Target, a YceI family protein from Thiothrix sp.: MKTTRFLPACLLLASGLAMGPTLADWTLNNDRSALYFASIKKDTVVEVHHFDRLSGTIDAEGQATLDIDLNSVNTNIPIRDQRMRDDLFQTAEYPDATIRVDLGGDGIKDGEQEINATLKLHGAEKEITAKVRVSVTDDQIKVISTEPLRLSASDFGLDGGLARLAELAELPAISPTVPASFLLYYDRQP

Starting minibinder, 64 residues: DDDSDSEKKEIIALLLALIIKLMISKNKMDPKKIGEFRLKLMTSMDKEEYKIVDEFLDSFEKKQ

Backbone model:
């Protein structure tokens, strides 16, 4: 018979670390989800780009995340993708962006609403507000932008990178206000 | 009424939404391409014009 009666003191610390973060009620479906952003050239030419790799969760406490692999930027032009990774996002140093939302004890609600979120991007962290339509079923949460999220490049130290991209493309400028939108599907976990 | 420019923008928005629906129904455009087009429309037209397009596309997506 083996007895292990010598673990009373570590229980308090280990229990807090072991149980908290691992269970998510909902997980992002990357294949059905998309995050878009646009380059605007002189108010008349709008080119839309996206990221191929997204992930995220919504847990029972109402903590929602969207994680964006910035290396997965896709402009459909391979050299432009590389320029965005190297000169704009600087993904060797800042490989990911994250959006976090505290939905609170009430959780996610069905219908049109504003969601206040924290965006971490390029070493900066800013509060943003997204206007969305949410559809909730037993198996799925769908979130779609009803208006563009408008980001200021200078808030994230990205204005210099946009100027560099404009120079490389022989453009006078790219708008420092970046519109973004998303279509997110979260699937219920068993 | 709004001015004639606003009416022209609403007609253009509806026509673009119809074109996207036809392209999807003919299997010429995947759903993620529709999302790219949505952002392009959001940035190119005012909120009232886009609401017409959004309602149209939303009804189309419910048939999937």
């Amino acid at each position: 018979m083996k007895t292990t009666r010598f673990l009373p003191a570590c229980l308090l610390l280990a229990s807090g670390l072991a149980m908290g973060p691992t269970l998510a009620d909902w997980t992002l479906n990357n294949d059905r989800s998309a995050l878009y952003f646009a380059s605007i050239k002189k108010d008349t030419v709008v080119e839309v780009h996206h990221f191929d790799r997204l992930s995220g969760t919504i847990d029972a406490e109402g903590q929602a995340t969207l994680d964006i692999d910035l290396n997965s930027v896709n402009t459909n032009i391979p050299i432009r993708d590389q320029r965005m990774r190297d000169d704009l996002f600087q993904t060797a140093e800042y490989p990911d962006a994250t959006i976090r939302v505290d939905l609170g004890g009430d959780g996610i609600k069905d219908g049109e609403q504003e969601i206040n979120a924290t965006l971490k991007l390029h070493g900066a962290e800013k509060e943003i507000t997204a206007k969305v339509r949410v559809s909730v079923t037993d198996d799925q949460i769908k979130v779609i932008s009803t208006e563009p999220l408008r980001l200021s490049a200078s808030d994230f130290g990205l204005d210099g990178g946009l100027a560099r991209l404009a120079e490389l493309a022989e453009l006078p400028a790219i708008s420092p206000t970046v519109p973004a939108s998303f279509l997110l599907y979260y699937d219920r976990q068993p | 009424d709004d001015d004639s420019d606003s009416e022209k923008k609403e007609i253009i928005a509806l026509l673009l939404a119809l074109i996207i629906k036809l392209m999807i129904s003919k299997n010429k455009m995947d759903p993620k391409k529709i999302g790219e087009f949505r952002l392009k429309l959001m940035t190119s037209m005012d909120k009232e014009e886009y609401k017409i397009v959004d309602e149209f596309l939303d009804s189309f997506e419910k048939k999937q």

The site is mostly β-strand, with an adjoining loop at target residues 146 to 148. The binder's second helix lies across target Y36, V48 and P179, while its third forms salt bridges with target R133, K142 and E147. Every structure and binding effect here is a prediction, and none has been measured. Each mutant is compared with the parent, the best design up to that point, and all mutations are in the binder.

What happens with E36K, K51F and E61Q?

Result: The modelled interaction gets weaker. In the parent, binder E36 rests against target Y36 and V48, K51 grazes target E112, and E61 pairs with target K142. Glutamine gives up that charge pairing, but the mutant has no reliable pose to show which change matters.

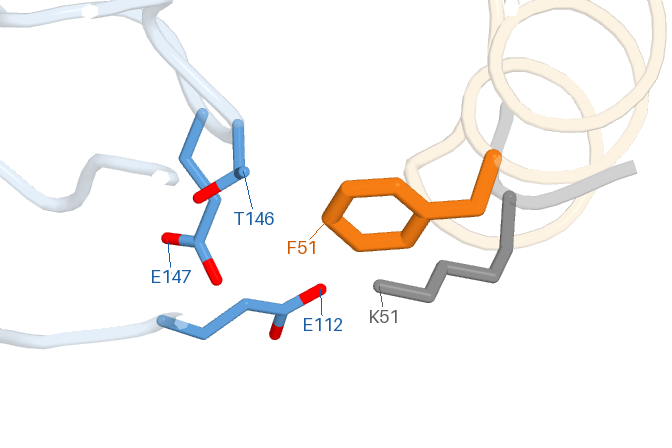
K51F overlaid on the parent's pose near target E112, T146 and E147, with the old side chain gray, the new one orange and target residues blue. Here and below, any dashes link polar atoms that lie close in one sampled model; the discussion ignores those that don't recur across predictions.

How do D2N, A13G and D54N fare?

Result: They weaken the modelled interaction, and the pose is uncertain. Binder D2 and A13 have no lasting target contact, whereas D54 forms a salt bridge with target R133. Losing that charge could hurt, as could putting a flexible glycine in the first helix.

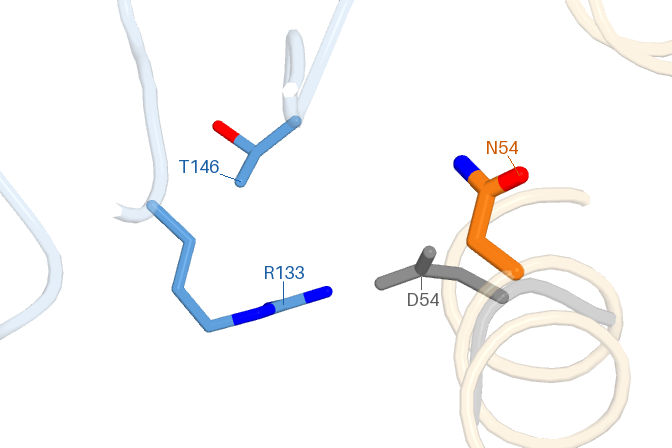
D54N with target R133 and T146.

What about E36R, L39M and E61V?

Result: The modelled interaction is weaker. Binder L39 normally sits among target Y36, F37, V48, P179 and A180, a largely nonpolar patch that may suit leucine better than flexible methionine. The charge also flips at binder position 36 and vanishes at 61, and no dependable pose separates these effects.

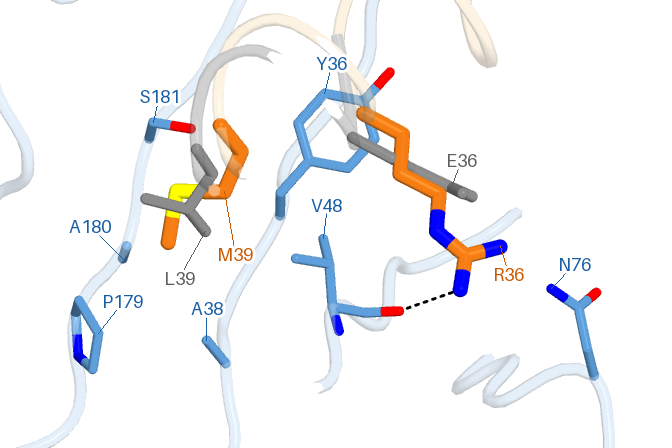
L39M and E36R with target Y36, A38, V48 and P179.

What do K32P, R38Y and D58G do?

Result: The modelled interaction weakens, with no settled placement. In the parent, binder K32 hydrogen-bonds through its backbone to target Y36, R38 touches target I144, and D58 pairs with target R133. Tyrosine removes a positive charge near that arginine, but glycine removes the salt bridge and may loosen the third helix.

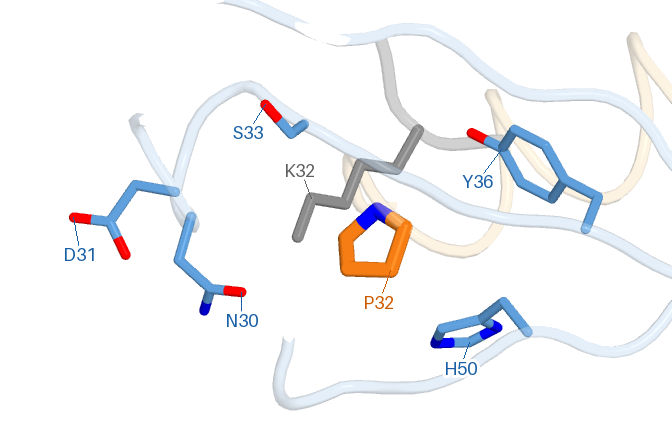
K32P overlaid on the parent's pose near target D31, S33 and Y36.

And K47L, Y50F and D54L?

Result: This mutant has a weaker modelled interaction. The leucines cannot keep the salt bridges from binder K47 to target E147 and from binder D54 to target R133, which may be the cost. Binder Y50 only brushes target T146, and the new pose is too uncertain to interpret.

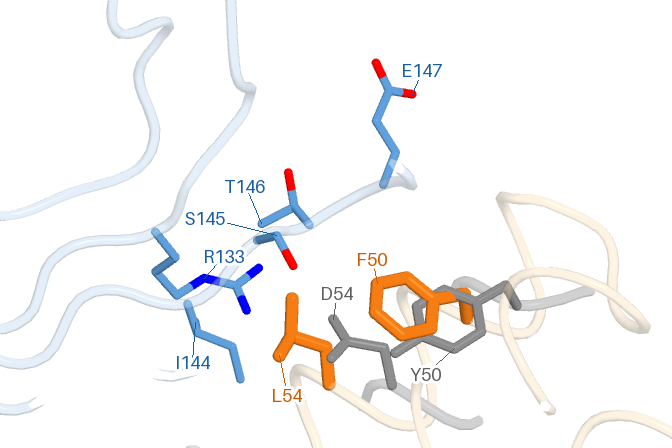
D54L and Y50F with target R133, T146 and E147.

Where do K32P, E36N and D58Y lead?

Result: The modelled interaction is about the same, so the parent stays. The binder adopts a different pose, in which none of these residues keeps a steady contact, including the old ones with target Y36, V48 and R133. The tie therefore says little about the original interface.

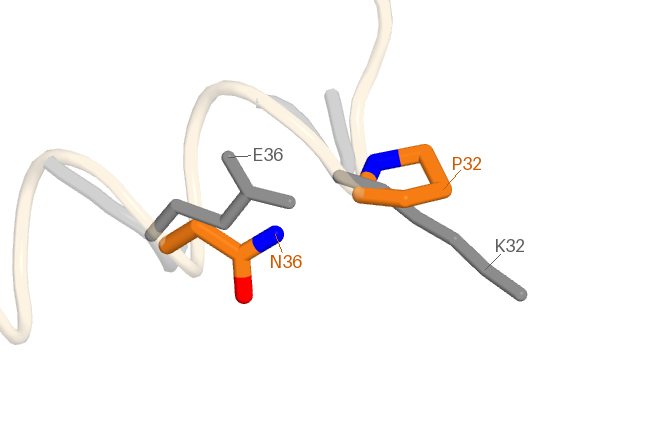
K32P and E36N, with the old binder overlaid on the new pose and no target residue close enough to draw.

What comes of G35L, D54N and E61M?

Result: The modelled interaction gets stronger, and this mutant becomes the parent. Where glycine hardly reached target Y36, binder L35 nestles against Y36, I144, S181, F182 and L183, with a backbone hydrogen bond to S181. The pose shifts, and salt bridges give way: binder N54 bonds to the backbone of target T146, and M61 leans on target I144. Filling the space beside glycine is a plausible gain, though no mutant tests it alone.

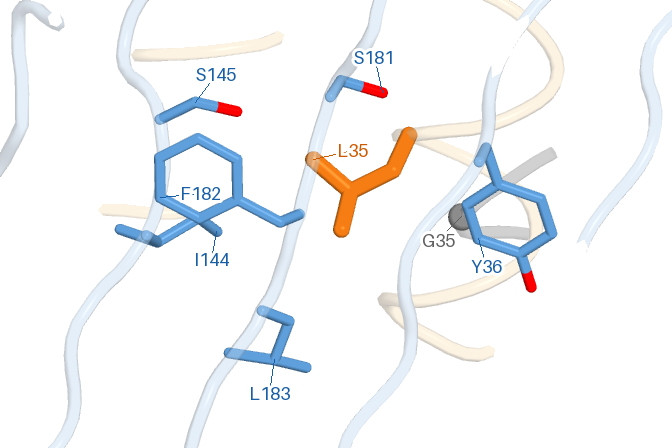
G35L with target Y36, I144, S181, F182 and L183.

How does the binder take R38V, T43V and D58N?

Result: The modelled interaction becomes much weaker, with no reliable pose. In the parent, binder R38 and T43 hydrogen-bond to the backbone of target S145 and T44 respectively, and D58 pairs with target R133. Valine side chains cannot form hydrogen bonds, and asparagine has no charge, so several polar links are at risk together.

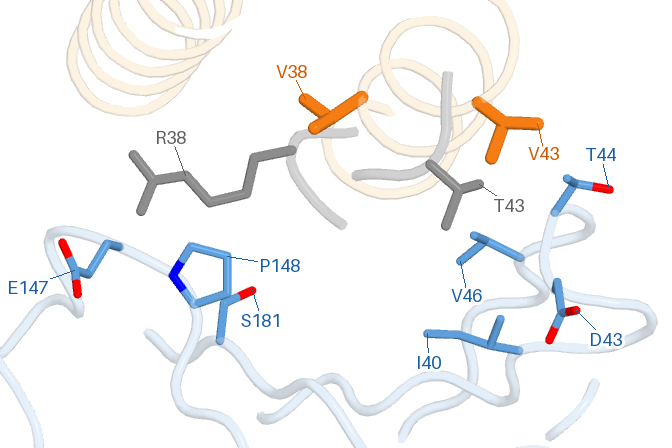
T43V and R38V overlaid on the parent's pose near target T44, V46 and P148.

What is the effect of P31F and M61Q?

Result: A far weaker modelled interaction. Binder P31 only skims target L183, and M61 lies against target I144. Phenylalanine may be too bulky here, or glutamine too polar for isoleucine's company, but the mutant's placement is too doubtful to tell.

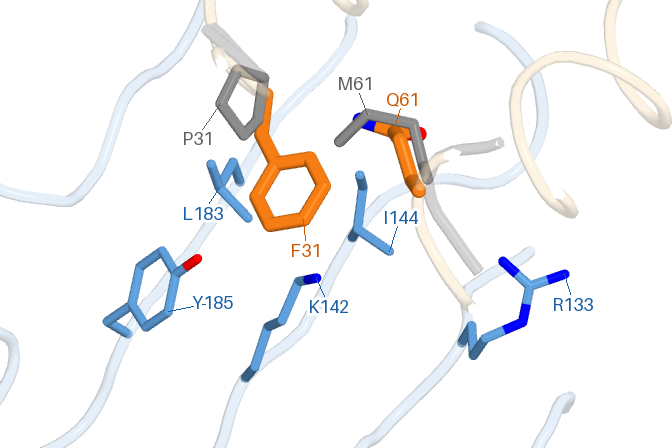
P31F and M61Q with target K142, I144 and L183.

What about L35I, K40A and D58E?

Result: The modelled interaction gets weaker. Binder I35 keeps leucine's neighbors but loses the backbone hydrogen bond to target S181. Binder A40 hardly reaches target V48, which lysine lay against, and E58 keeps the salt bridge to target R133 but not the backbone bond. These small losses may add up.

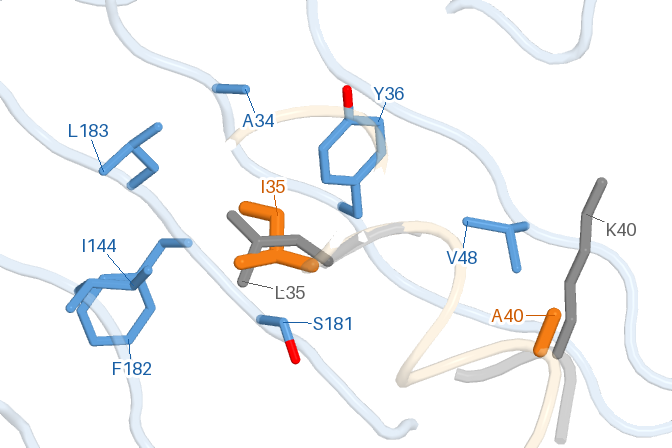
L35I and K40A with target Y36, V48, S181 and L183.

How do R38I and M42Q perform?

Result: They make the modelled interaction weaker. Binder I38 loses arginine's contact with target P148 and its bond to the S145 backbone. Binder Q42 still touches target P148 but no longer P179. Since tyrosine and valine at position 38 also appear in weaker mutants, arginine's long, polar side chain may be useful there.

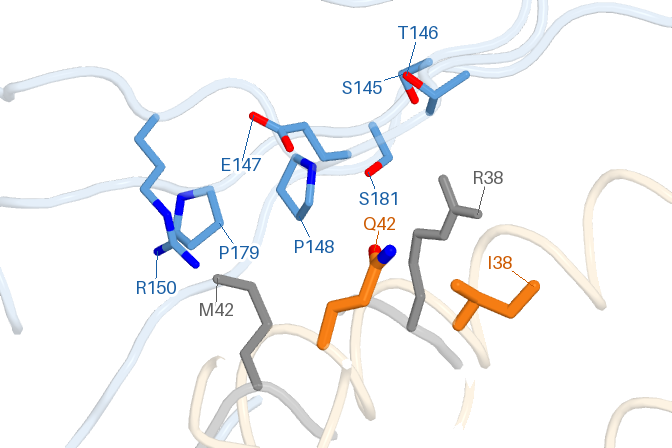
M42Q and R38I with target S145, P148 and P179.

What happens with P31E and D58N?

Result: The modelled interaction strengthens, and both mutations carry forward. Unlike proline, binder E31 forms a salt bridge with target K142, and it also touches I144. Binder N58 trades its bridge to target R133 for a hydrogen bond to the T146 backbone, and removes a negative charge near target E112. D58N also appeared in a much weaker mutant, so its partners evidently matter.

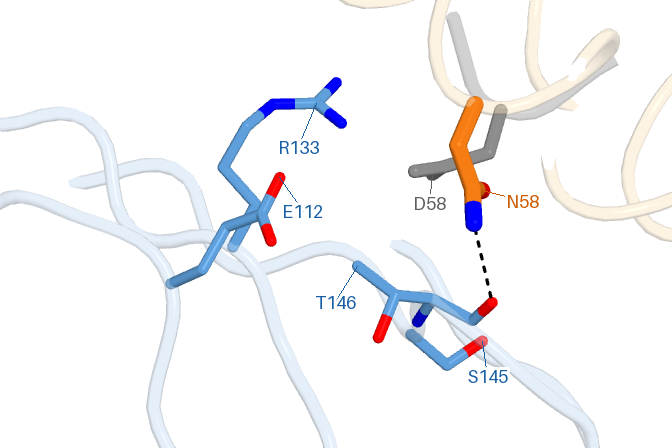
D58N with target E112, R133 and T146.

What do E36K, T43V and S44L bring?

Result: The modelled interaction is stronger, making this the new parent. Binder L44 reaches target T44 and V46, where serine had no lasting contact. Binder V43 gives up threonine's bond to the target T44 backbone but stays against I40 and V46, and K36 keeps glutamate's neighbors, target Y36 and V48. Better nonpolar coverage around target V46 probably helps. E36K and T43V each featured in weaker mutants earlier, a reminder that a group's outcome need not apply to every member.

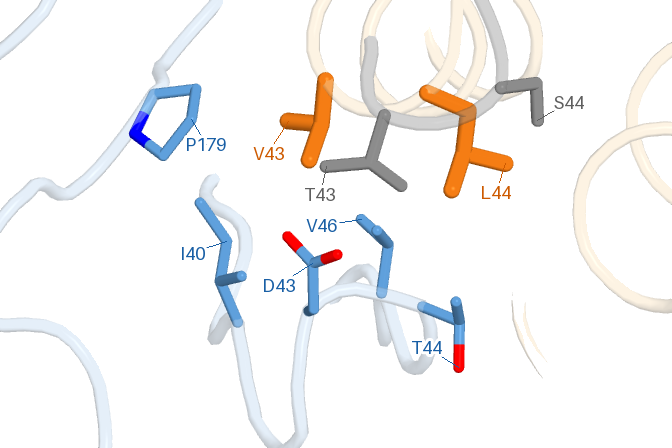
T43V and S44L with target I40, T44 and V46.

And L39V, V43T and N58W?

Result: The modelled interaction weakens sharply. The shorter binder V39 keeps target V48 and S181 but loses Y36, P148, P179 and A180, likely leaving a gap at the center of the interface. Binder T43 still meets target I40 and V46 and adds P179. Binder W58 exchanges the bond to the target T146 backbone for one to E112, and spreads over R133 and I144.

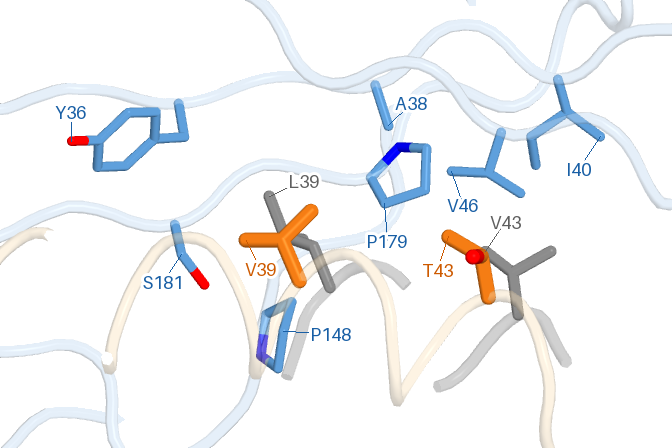
L39V and V43T with target Y36, I40, V46, P148 and P179.

How do M42A, L57M and K62R fare?

Result: The modelled interaction gets stronger, and all three are kept. Binder R62 stays against target R133, as lysine did, and adds a salt bridge to E112. Binder A42 keeps target P148 but lets go of R150 and P179, while position 57 has no steady contact before or after. Elsewhere, binder E31 gains a hydrogen bond to target Y185, and K32 one to the S33 backbone. The smaller alanine may let the helix settle differently, although R62 could equally explain the gain.

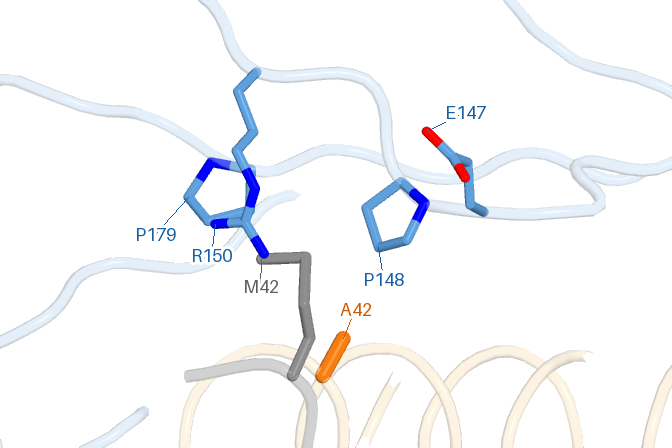
M42A with target P148, R150 and P179.

What follows from S6K, L41M and Y50F?

Result: A weaker modelled interaction. Binder positions 6 and 41 make no lasting target contact either way, and F50 touches target P148 just as tyrosine does, so the local contacts don't explain it. Farther off, the hydrogen bonds from binder E31 to target Y185 and from binder K32 to target S33 disappear.

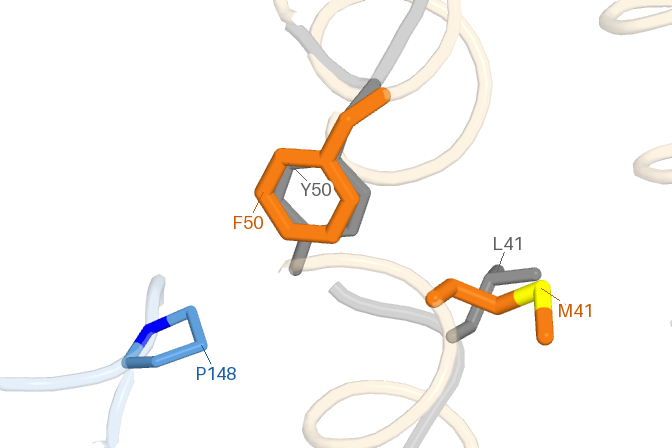
Y50F and L41M with target P148.

What about E31Q, K32M and K40R?

Result: The modelled interaction weakens. Binder Q31 keeps only a hydrogen bond to target K142, losing the salt bridge and the link to Y185. Binder M32 still lies along target R32, S33 and A34, but without lysine's hydrogen bonds. Binder R40 adds target V48 to its contact with V46, apparently too little to compensate.

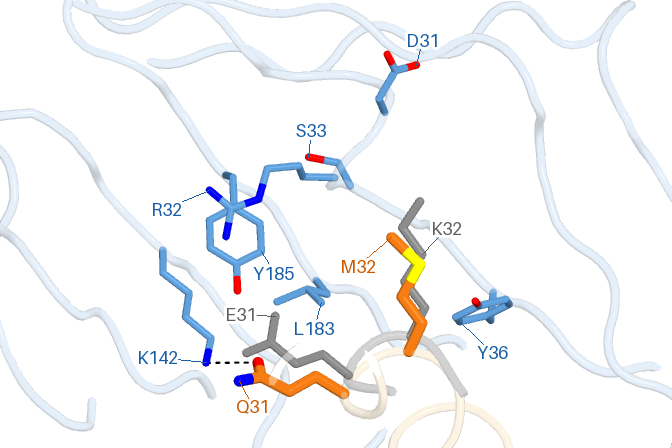
K32M and E31Q with target D31, S33, K142 and Y185.

The best design overall is the mutant that introduced M42A, L57M and K62R. It also carries P31E, G35L, E36K, T43V, S44L, D54N, D58N and E61M. Its modelled interaction is far stronger than the starting binder's, and its interface is predicted with confidence.

Final sequence: DDDSDSEKKEIIALLLALIIKLMISKNKMDEKKILKFRLKLAVLMDKEEYKIVNEFMNSFMRKQ

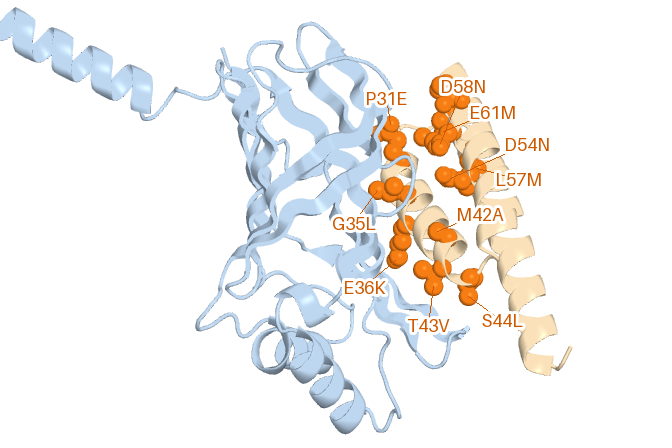
The final complex, with the target pale blue, the binder pale orange and side chains that differ from the start as orange spheres.

For this target, the predictions favor a nonpolar stripe along the binder's second helix: L35 against target Y36, F182 and L183, L39 among target Y36, V48 and P179, and V43 and L44 around target V46. Alanine suffices at binder position 42, beside target P148.

Around that stripe, they favor well-matched polar groups. Binder E31 pairs with target K142, binder K32 bonds to the backbone of target D31 and S33, and binder R62 pairs with target E112. Neutral asparagines at binder positions 54 and 58 hold the backbone of target T146, in place of the original salt bridges to R133.

The predictions argue against swapping either central leucine for a β-branched residue, replacing binder R38 with a hydrophobic one, or removing the charges at binder positions 31 and 32 together. Because every mutant combines several mutations, each of these preferences remains an inference.